Point mutations in an antibody Fv against a DUF2023 protein

The target is a DUF2023 domain-containing protein from Pyramidobacter: MEVFRHHIYEFKKGLRNLILHTAPLGDVPEIERTLQAQGIAYRLAYLKNGHVNVFFGSSDCIRVLEIIGKNNLCDFTKEEDFILGIMLGYGRLEECRRFISLSPRGAAESCAAD

The starting Fv, with its heavy (HC) and light (LC) chains each numbered sequentially, is: VH: QVQLQESGPGLVKPSETLSLTCTVSGFSVSDYNLHWVRQAPGKGLEWLGVIPYAGVTRYNTPFTSRLTISVDTSKNQFSLKLSSVTAADTAVYYCAREDYYAVPHWGQGTLVTVSS VL: EIVLTQSPDFQSVTPKEKVTITCRASQSVSYYLHWYQQKPDQSPKLLIKHAFTLMSGIPSRFSGSGSGTDFTLTINSLEAEDAATYYCQQMNEYPYTFGQGTKLEIK

Here is the predicted structure of the unmutated complex.
């Protein structure tokens, strides 16, 4: 929960537009309550290992995730994965290099768990 | 407060088009994923489709050729049209709003009977 | 499409007893399974979202568990007002689907 609260601070300060926070399922009630109370848009992507990927931030970024409409990051196309990396604030050149090489991102580790 | 209300004819003749409107208040139709669900008398719930606030409208497989879901932002309404109806389409029709990836908000439902 | 099979179809239950309703999916839906209550001539009411998250205003005697293909709705100490039909729903993939329903009656 402390890392989650720090991510909210970063978002509120405008340092990040979309945050991916991985949390145990036990944290979900407090995470949802906090995001809802603060009016922050979010999307939950449950993992097999008893964890959840919580995407939260700009409503436009969440809207892009809704358009993609996939719960499992392993099912993202290379184009969708590139869009996600840009939204998360990863280095633009690094994401271009990943796209050119068709290299999977660390999200594969999140989707393979459990 | 979030409210949804179905309206439309209660009786439709076979082979004609069933047309329903959902009027909403407390939110904008452009901001939420909006669903249609039906329930034949004495039967279970059947998901018809969703018009998402972002992305492509989705229909349940049996209805892809007959069903259209649309939004009228100026009237804050969304609609269902089901063409070529038969007695099998007699049901209570619900409009509903998705919230946080589940469907907590439902209209009261309206019975549509398909009969000669 | 994902078929949800509920068990039992019908159950007559004495007040204050524990009730267990199951929902089995034909393929994994992860945690994207919801439980609804529907009383006669009423709209469905969302009880539990995402397998285990109790909706605001729902009594704590209701709980949900499971993931993947096997899910359970539990009512601890049944009350007379809980007589209704219960549906599970998956929202993991299109088309979204409902279970066939479980009708609970009070003895």
């Amino acid at each position: 929960m402390e890392v989650f609260r720090h991510h909210i601070y970063e978002f509120k300060k405008g340092l990040r537009n979309l945050i991916l926070h991985t949390a145990p399922l036990g944290d979900v009630p407090e995470i949802e309550r906090t995001l809802q109370a603060q009016g922050i848009a979010y999307r939950l992507a449950y993992l097999k290992n008893g964890h959840v990927n919580v995407f939260f931030g700009s409503s436009d970024c969440i809207r892009v995730l809704e358009i993609i409409g996939k719960n499992n990051l392993c099912d993202f196309t290379k184009e969708e994965d590139f869009i996600l990396g840009i939204m998360l604030g990863y280095g633009r050149l690094e994401e271009c290099r990943r796209f050119i090489s068709l290299s999977p991102r660390g999200a594969a580790e999140s989707c393979a768990a459990d | 407060q979030v409210q949804l209300q179905e309206s439309g004819p209660g009786l439709v003749k076979p082979s004609e088009t069933l047309s329903l409107t959902c009027t909403v208040s407390g939110f904008s139709v452009s901001d939420y994923n909006l669903h249609w669900v039906r329930q034949a008398p004495g039967k279970g719930l059947e998901w018809l489709g969703v018009i998402p606030y972002a992305g492509v409208t989705r229909y349940n497989t049996p209805f892809t050729s007959r069903l259209t879901i649309s939004v009228d932002t100026s009237k804050n309404q969304f609609s269902l049209k089901l063409s070529s109806v038969t007695a099998a389409d007699t049901a209570v029709y619900y409009c509903a709003r998705e919230d946080y990836y589940a469907v907590p908000h439902w209209g009261q439902g309206t019975l549509v009977t398909v009969s000669s | 499409e994902i078929v949800l099979t509920q068990s039992p179809d019908f159950q007559s239950v004495t007040p204050k007893e524990k009730v267990t309703i199951t929902c089995r999916a034909s393929q994994s839906v992860s945690y994207y399974l919801h439980w609804y209550q529907q009383k006669p001539d009423q709209s469905p009411k969302l009880l539990i979202k995402h397998a285990f998250t109790l909706m605001s205003g729902i009594p704590s005697r209701f709980s949900g568990s499971g993931s993947g293909t096997d899910f359970t709705l539990t009512i601890n100490s049944l009350e007379a007002e809980d007589a209704a039909t219960y549906y599970c729903q998956q929202m993991n993939e299109y088309p979204y689907t409902f279970g066939q329903g479980t009708k609970l009656e009070i003895k």

Every structure and outcome below is a computational prediction, and none has been measured in the laboratory.

1. In the case of LC F52L, predicted binding becomes far worse than for the starting design, which serves as the reference. Phe52 in CDR-L2 lies against target Leu25 and Tyr46, and with leucine the Fv cannot be placed reliably. Hydrophobicity alone seems not to replace the flat aromatic ring.

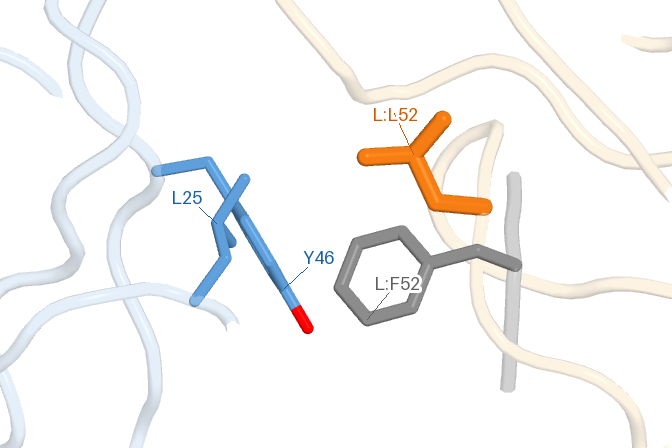
LC F52L beside target Leu25 and Tyr46, with the old side chain gray, the new one orange and target residues blue. Each close-up shows one of several predicted models, with close polar atoms joined by dashes; the text goes by what most predictions agree on, which may be fewer bonds.

2. The effect of LC N92Y is that modelled binding falls steeply. Asn92 in CDR-L3 has no persistent target contact in the reference, and the mutant gives no well-defined complex, so the contacts do not explain the loss.

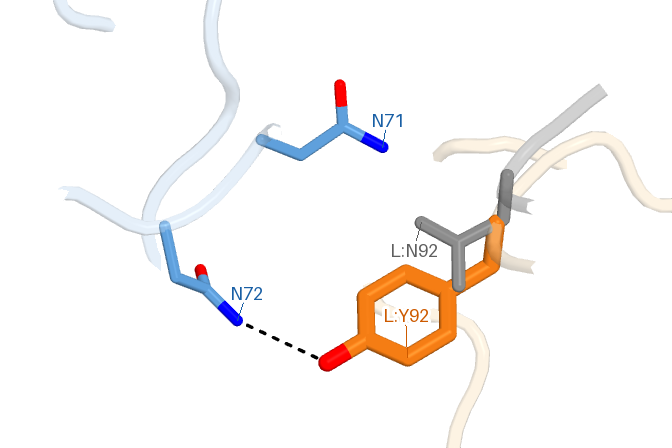
LC N92Y with target Asn71 and Asn72.

3. The net result of LC Y32N/T53Y is much poorer predicted binding. Tyr32 in CDR-L1 hydrogen-bonds to the backbone of target Leu44 and Tyr46 and rests against Tyr46 and Asn71, whereas Thr53 in CDR-L2 only grazes target Glu32. The mutant has no dependable binding mode. Loss of the tyrosine is the likelier cause, although this step does not separate the two mutations.

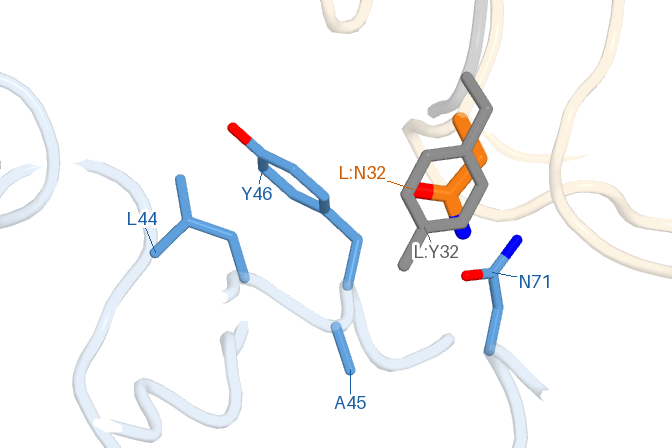
LC Y32N with target Leu44, Ala45, Tyr46 and Asn71.

4. Introduced into the reference, LC Y31W/T53K produces a large loss in computed binding. Tyr31 in CDR-L1, which covers target Leu25 and Tyr46, gives way to a bulkier ring, while lysine brings a positive charge near target Glu32. That charge pairing looks reasonable, but no convincing complex emerges, and neither mutation can be blamed alone.

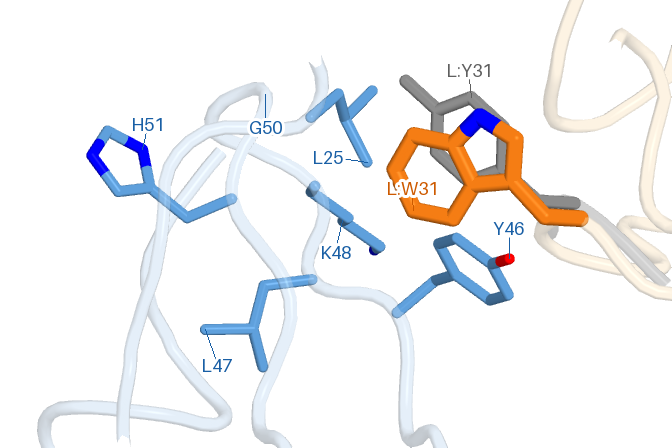
LC Y31W, overlaid on the reference pose, with target Leu25, Tyr46 and nearby residues.

5. LC Y32H is expected to leave the Fv binding far less tightly. Histidine retains a polar aromatic ring, yet the position of the Fv becomes uncertain. Like asparagine in step 3, it is probably too short to reach the backbone of the target strand as tyrosine does.

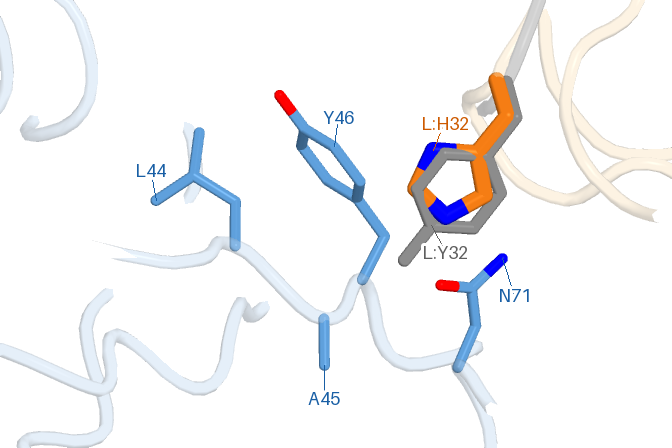
LC Y32H, overlaid on the reference pose, with target Leu44, Ala45, Tyr46 and Asn71.

6. In brief, HC Y53N with LC Y31S gives much worse predicted binding. HC Tyr53 in CDR-H2 lies along the helical target residues Arg63 and Glu66, while LC Tyr31 meets target Leu25 and Tyr46. Small polar residues thus replace rings at two separate patches, which may be why no reliable arrangement is found.

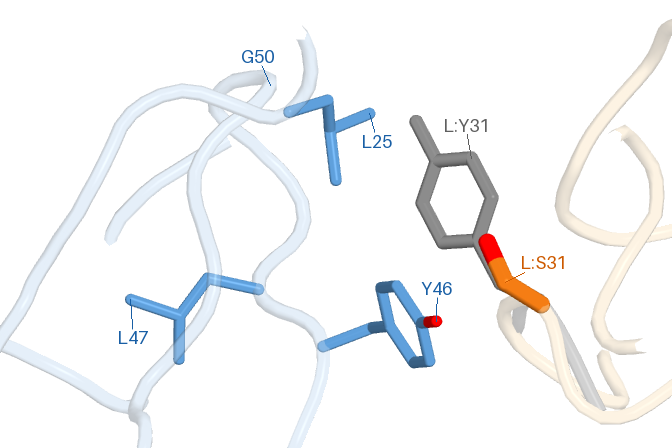
LC Y31S, overlaid on the reference pose, with target Leu25, Tyr46, Leu47 and Gly50.

7. As for HC Y53D, modelled binding becomes far weaker. Aspartate could in principle pair with target Arg63, but the complex is no longer well defined. Loss of the ring surface, shared with the asparagine of step 6, is a plausible cause, and repulsion from target Glu66 may add to it.

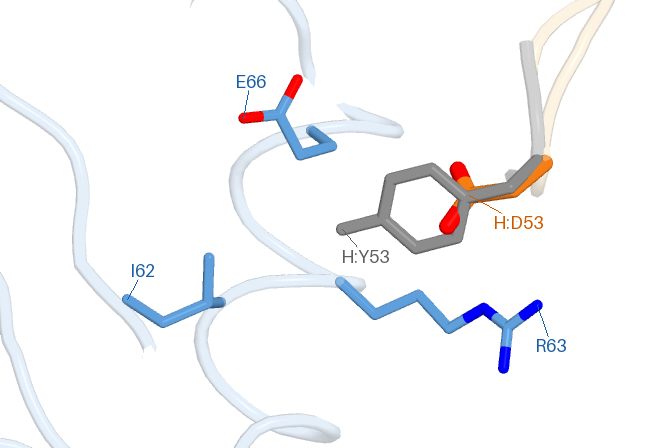
HC Y53D, overlaid on the reference pose, with target Ile62, Arg63 and Glu66.

8. With HC Y101Q, predicted binding rises sharply, and the variant becomes the reference. Tyr101 in CDR-H3 contacts target Arg43 and Glu66 and hydrogen-bonds to Glu66 and the Tyr42 backbone. Glutamine stays against Arg43 but bonds instead to Asn71 and the Leu44 backbone of the target. A slim, flexible amide that both donates and accepts hydrogen bonds apparently suits this strand better.

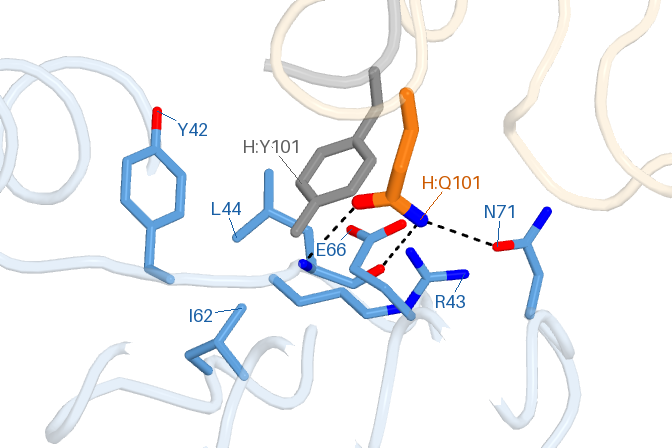
HC Y101Q with target Tyr42, Arg43, Leu44, Glu66 and Asn71.

9. The outcome for HC D31F with LC S30G is poorer computed binding. Phenylalanine in CDR-H1 only brushes target Arg63, as aspartate does, and glycine in CDR-L1 gives up a marginal contact with target Tyr46. These contacts explain little, though a lost negative charge or a looser loop could contribute.

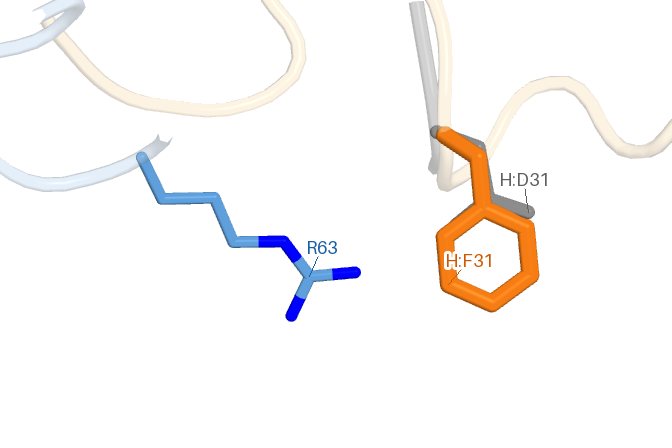
HC D31F with target Arg63.

10. Placed in the reference, LC Y31W/F52L causes a large loss in predicted binding. Tryptophan preserves the contacts with target Leu25 and Tyr46, but leucine holds neither, and a new contact between HC Gln101 and target Leu44 does not compensate. Together with step 1, this points to the loss of LC Phe52, without showing that tryptophan is harmless.

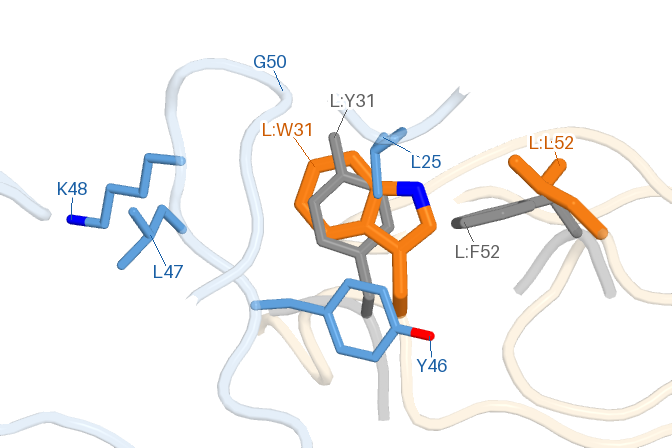
LC Y31W/F52L with target Leu25, Tyr46 and nearby residues.

11. HC D31E is expected to leave the Fv binding about as tightly, and it is not carried forward. Glutamate keeps the charge but loses the faint contact with target Arg63, which suggests that this contact contributes little in the current reference.

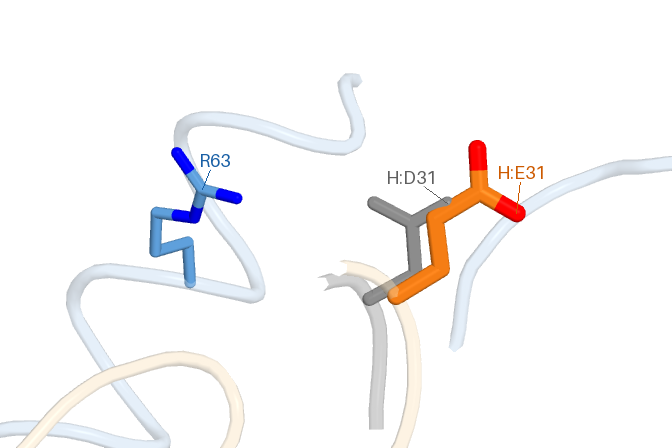
HC D31E with target Arg63.

12. In short, HC D31R with LC Y31N gives far worse modelled binding. The new arginine sets a positive charge close to target Arg63, while the asparagine retains target Tyr46 but no longer reaches Leu25. Charge repulsion and reduced hydrophobic cover are both credible causes.

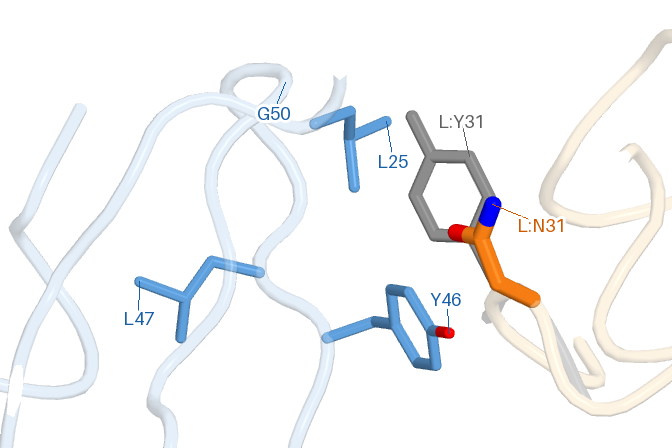
LC Y31N with target Leu25, Tyr46, Leu47 and Gly50.

13. In the case of HC N33Q/Y100H, predicted binding improves, and both mutations enter the reference. Asn33 in CDR-H1 skims target Glu66, and the longer glutamine also lightly meets Arg43 and Arg63. In CDR-H3, histidine keeps the tyrosine's contact with target Tyr42 but here loses Gln36. Elsewhere, HC Gln101 settles against target Leu44 and HC Tyr53 leaves target Glu66. The gain may reflect this readjustment and cannot be assigned to either mutation.

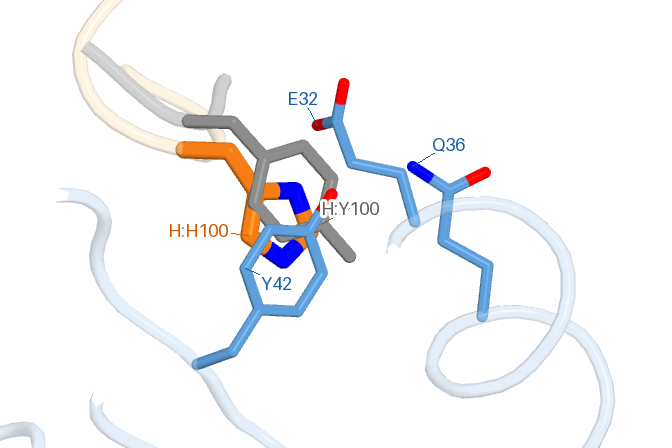
HC Y100H with target Glu32, Gln36 and Tyr42.

14. The effect of HC Q33Y/Q101D is that computed binding drops markedly. Aspartate forms a salt bridge with target Arg43, HC Tyr33 bonds to the target Glu66 backbone, and HC Tyr53 gains bonds to the same helix. However, the hydrogen bonds from HC Gln101 to target Leu44 and Asn71 disappear, as does one between the LC Asn92 backbone and Asn71. That network appears to be worth more than its replacements, although a cost from the bulk of tyrosine is also possible.

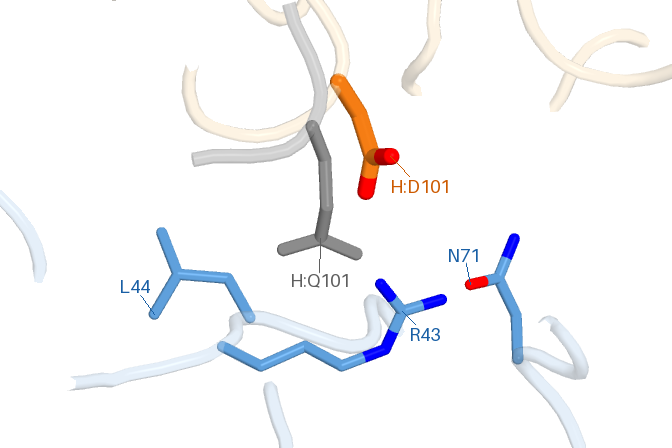
HC Q101D with target Arg43, Leu44 and Asn71.

15. The net result of HC Q33I/G55V is improved predicted binding, and both mutations are kept. Isoleucine sits against target Glu66 where glutamine makes only glancing contacts, and valine in CDR-H2 reaches target Ile67, which glycine does not. HC Tyr53 returns to target Glu66 with a hydrogen bond, and HC Arg58 bonds to the target Ile68 backbone, while HC Gln101 loses its bond to target Asn71. Closer packing along the helix probably underlies the joint gain.

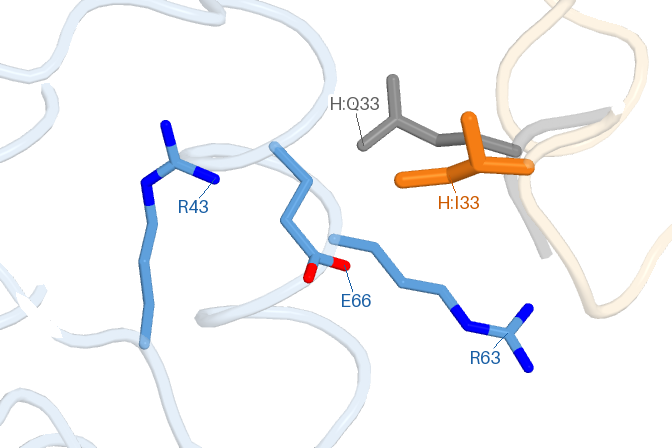
HC Q33I with target Arg43, Arg63 and Glu66.

The best design of the series, predicted to bind far better than the start, carries HC N33I/G55V/Y100H/Y101Q and an unchanged LC: VH: QVQLQESGPGLVKPSETLSLTCTVSGFSVSDYILHWVRQAPGKGLEWLGVIPYAVVTRYNTPFTSRLTISVDTSKNQFSLKLSSVTAADTAVYYCAREDHQAVPHWGQGTLVTVSS VL: EIVLTQSPDFQSVTPKEKVTITCRASQSVSYYLHWYQQKPDQSPKLLIKHAFTLMSGIPSRFSGSGSGTDFTLTINSLEAEDAATYYCQQMNEYPYTFGQGTKLEIK

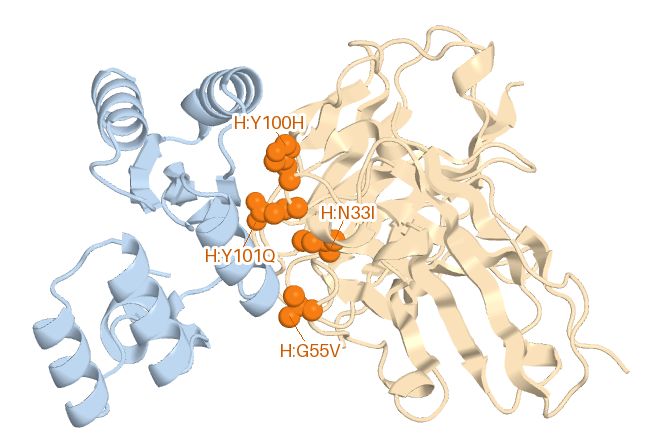
The final complex, with the target pale blue, the binder pale orange and side chains that differ from the start as orange spheres.

On the light chain, the predictions favor aromatic residues around target Tyr46, namely Tyr31, Tyr32, His50 and Phe52. Single mutations support Tyr32, which bonds to the strand backbone, and Phe52, as well as Asn92, which bonds to target Asn71 in the final complex. LC Tyr31 is varied only in pairs, while LC His50 and the salt bridge from LC Lys49 to target Glu32 are untested.

On the heavy chain, they favor glutamine at 101, bonded to the target Leu44 backbone, and tyrosine at 53 against the helix bearing target Arg63, Glu66 and Ile67. Paired mutations support branched hydrophobic residues at 33 and 55 along that helix, and histidine at 100 beside target Gln36 and Tyr42. In the final complex, HC Asp31 adds a salt bridge to target Arg63, and HC Arg58 bonds to the helix backbone. The predictions argue against shrinking the rings at LC 32, LC 52 or HC 53, or placing one at LC 92. With less certainty, they also disfavor a positive charge at HC 31 and exchanging the amide at HC 101 for an acid, even one that gains a salt bridge.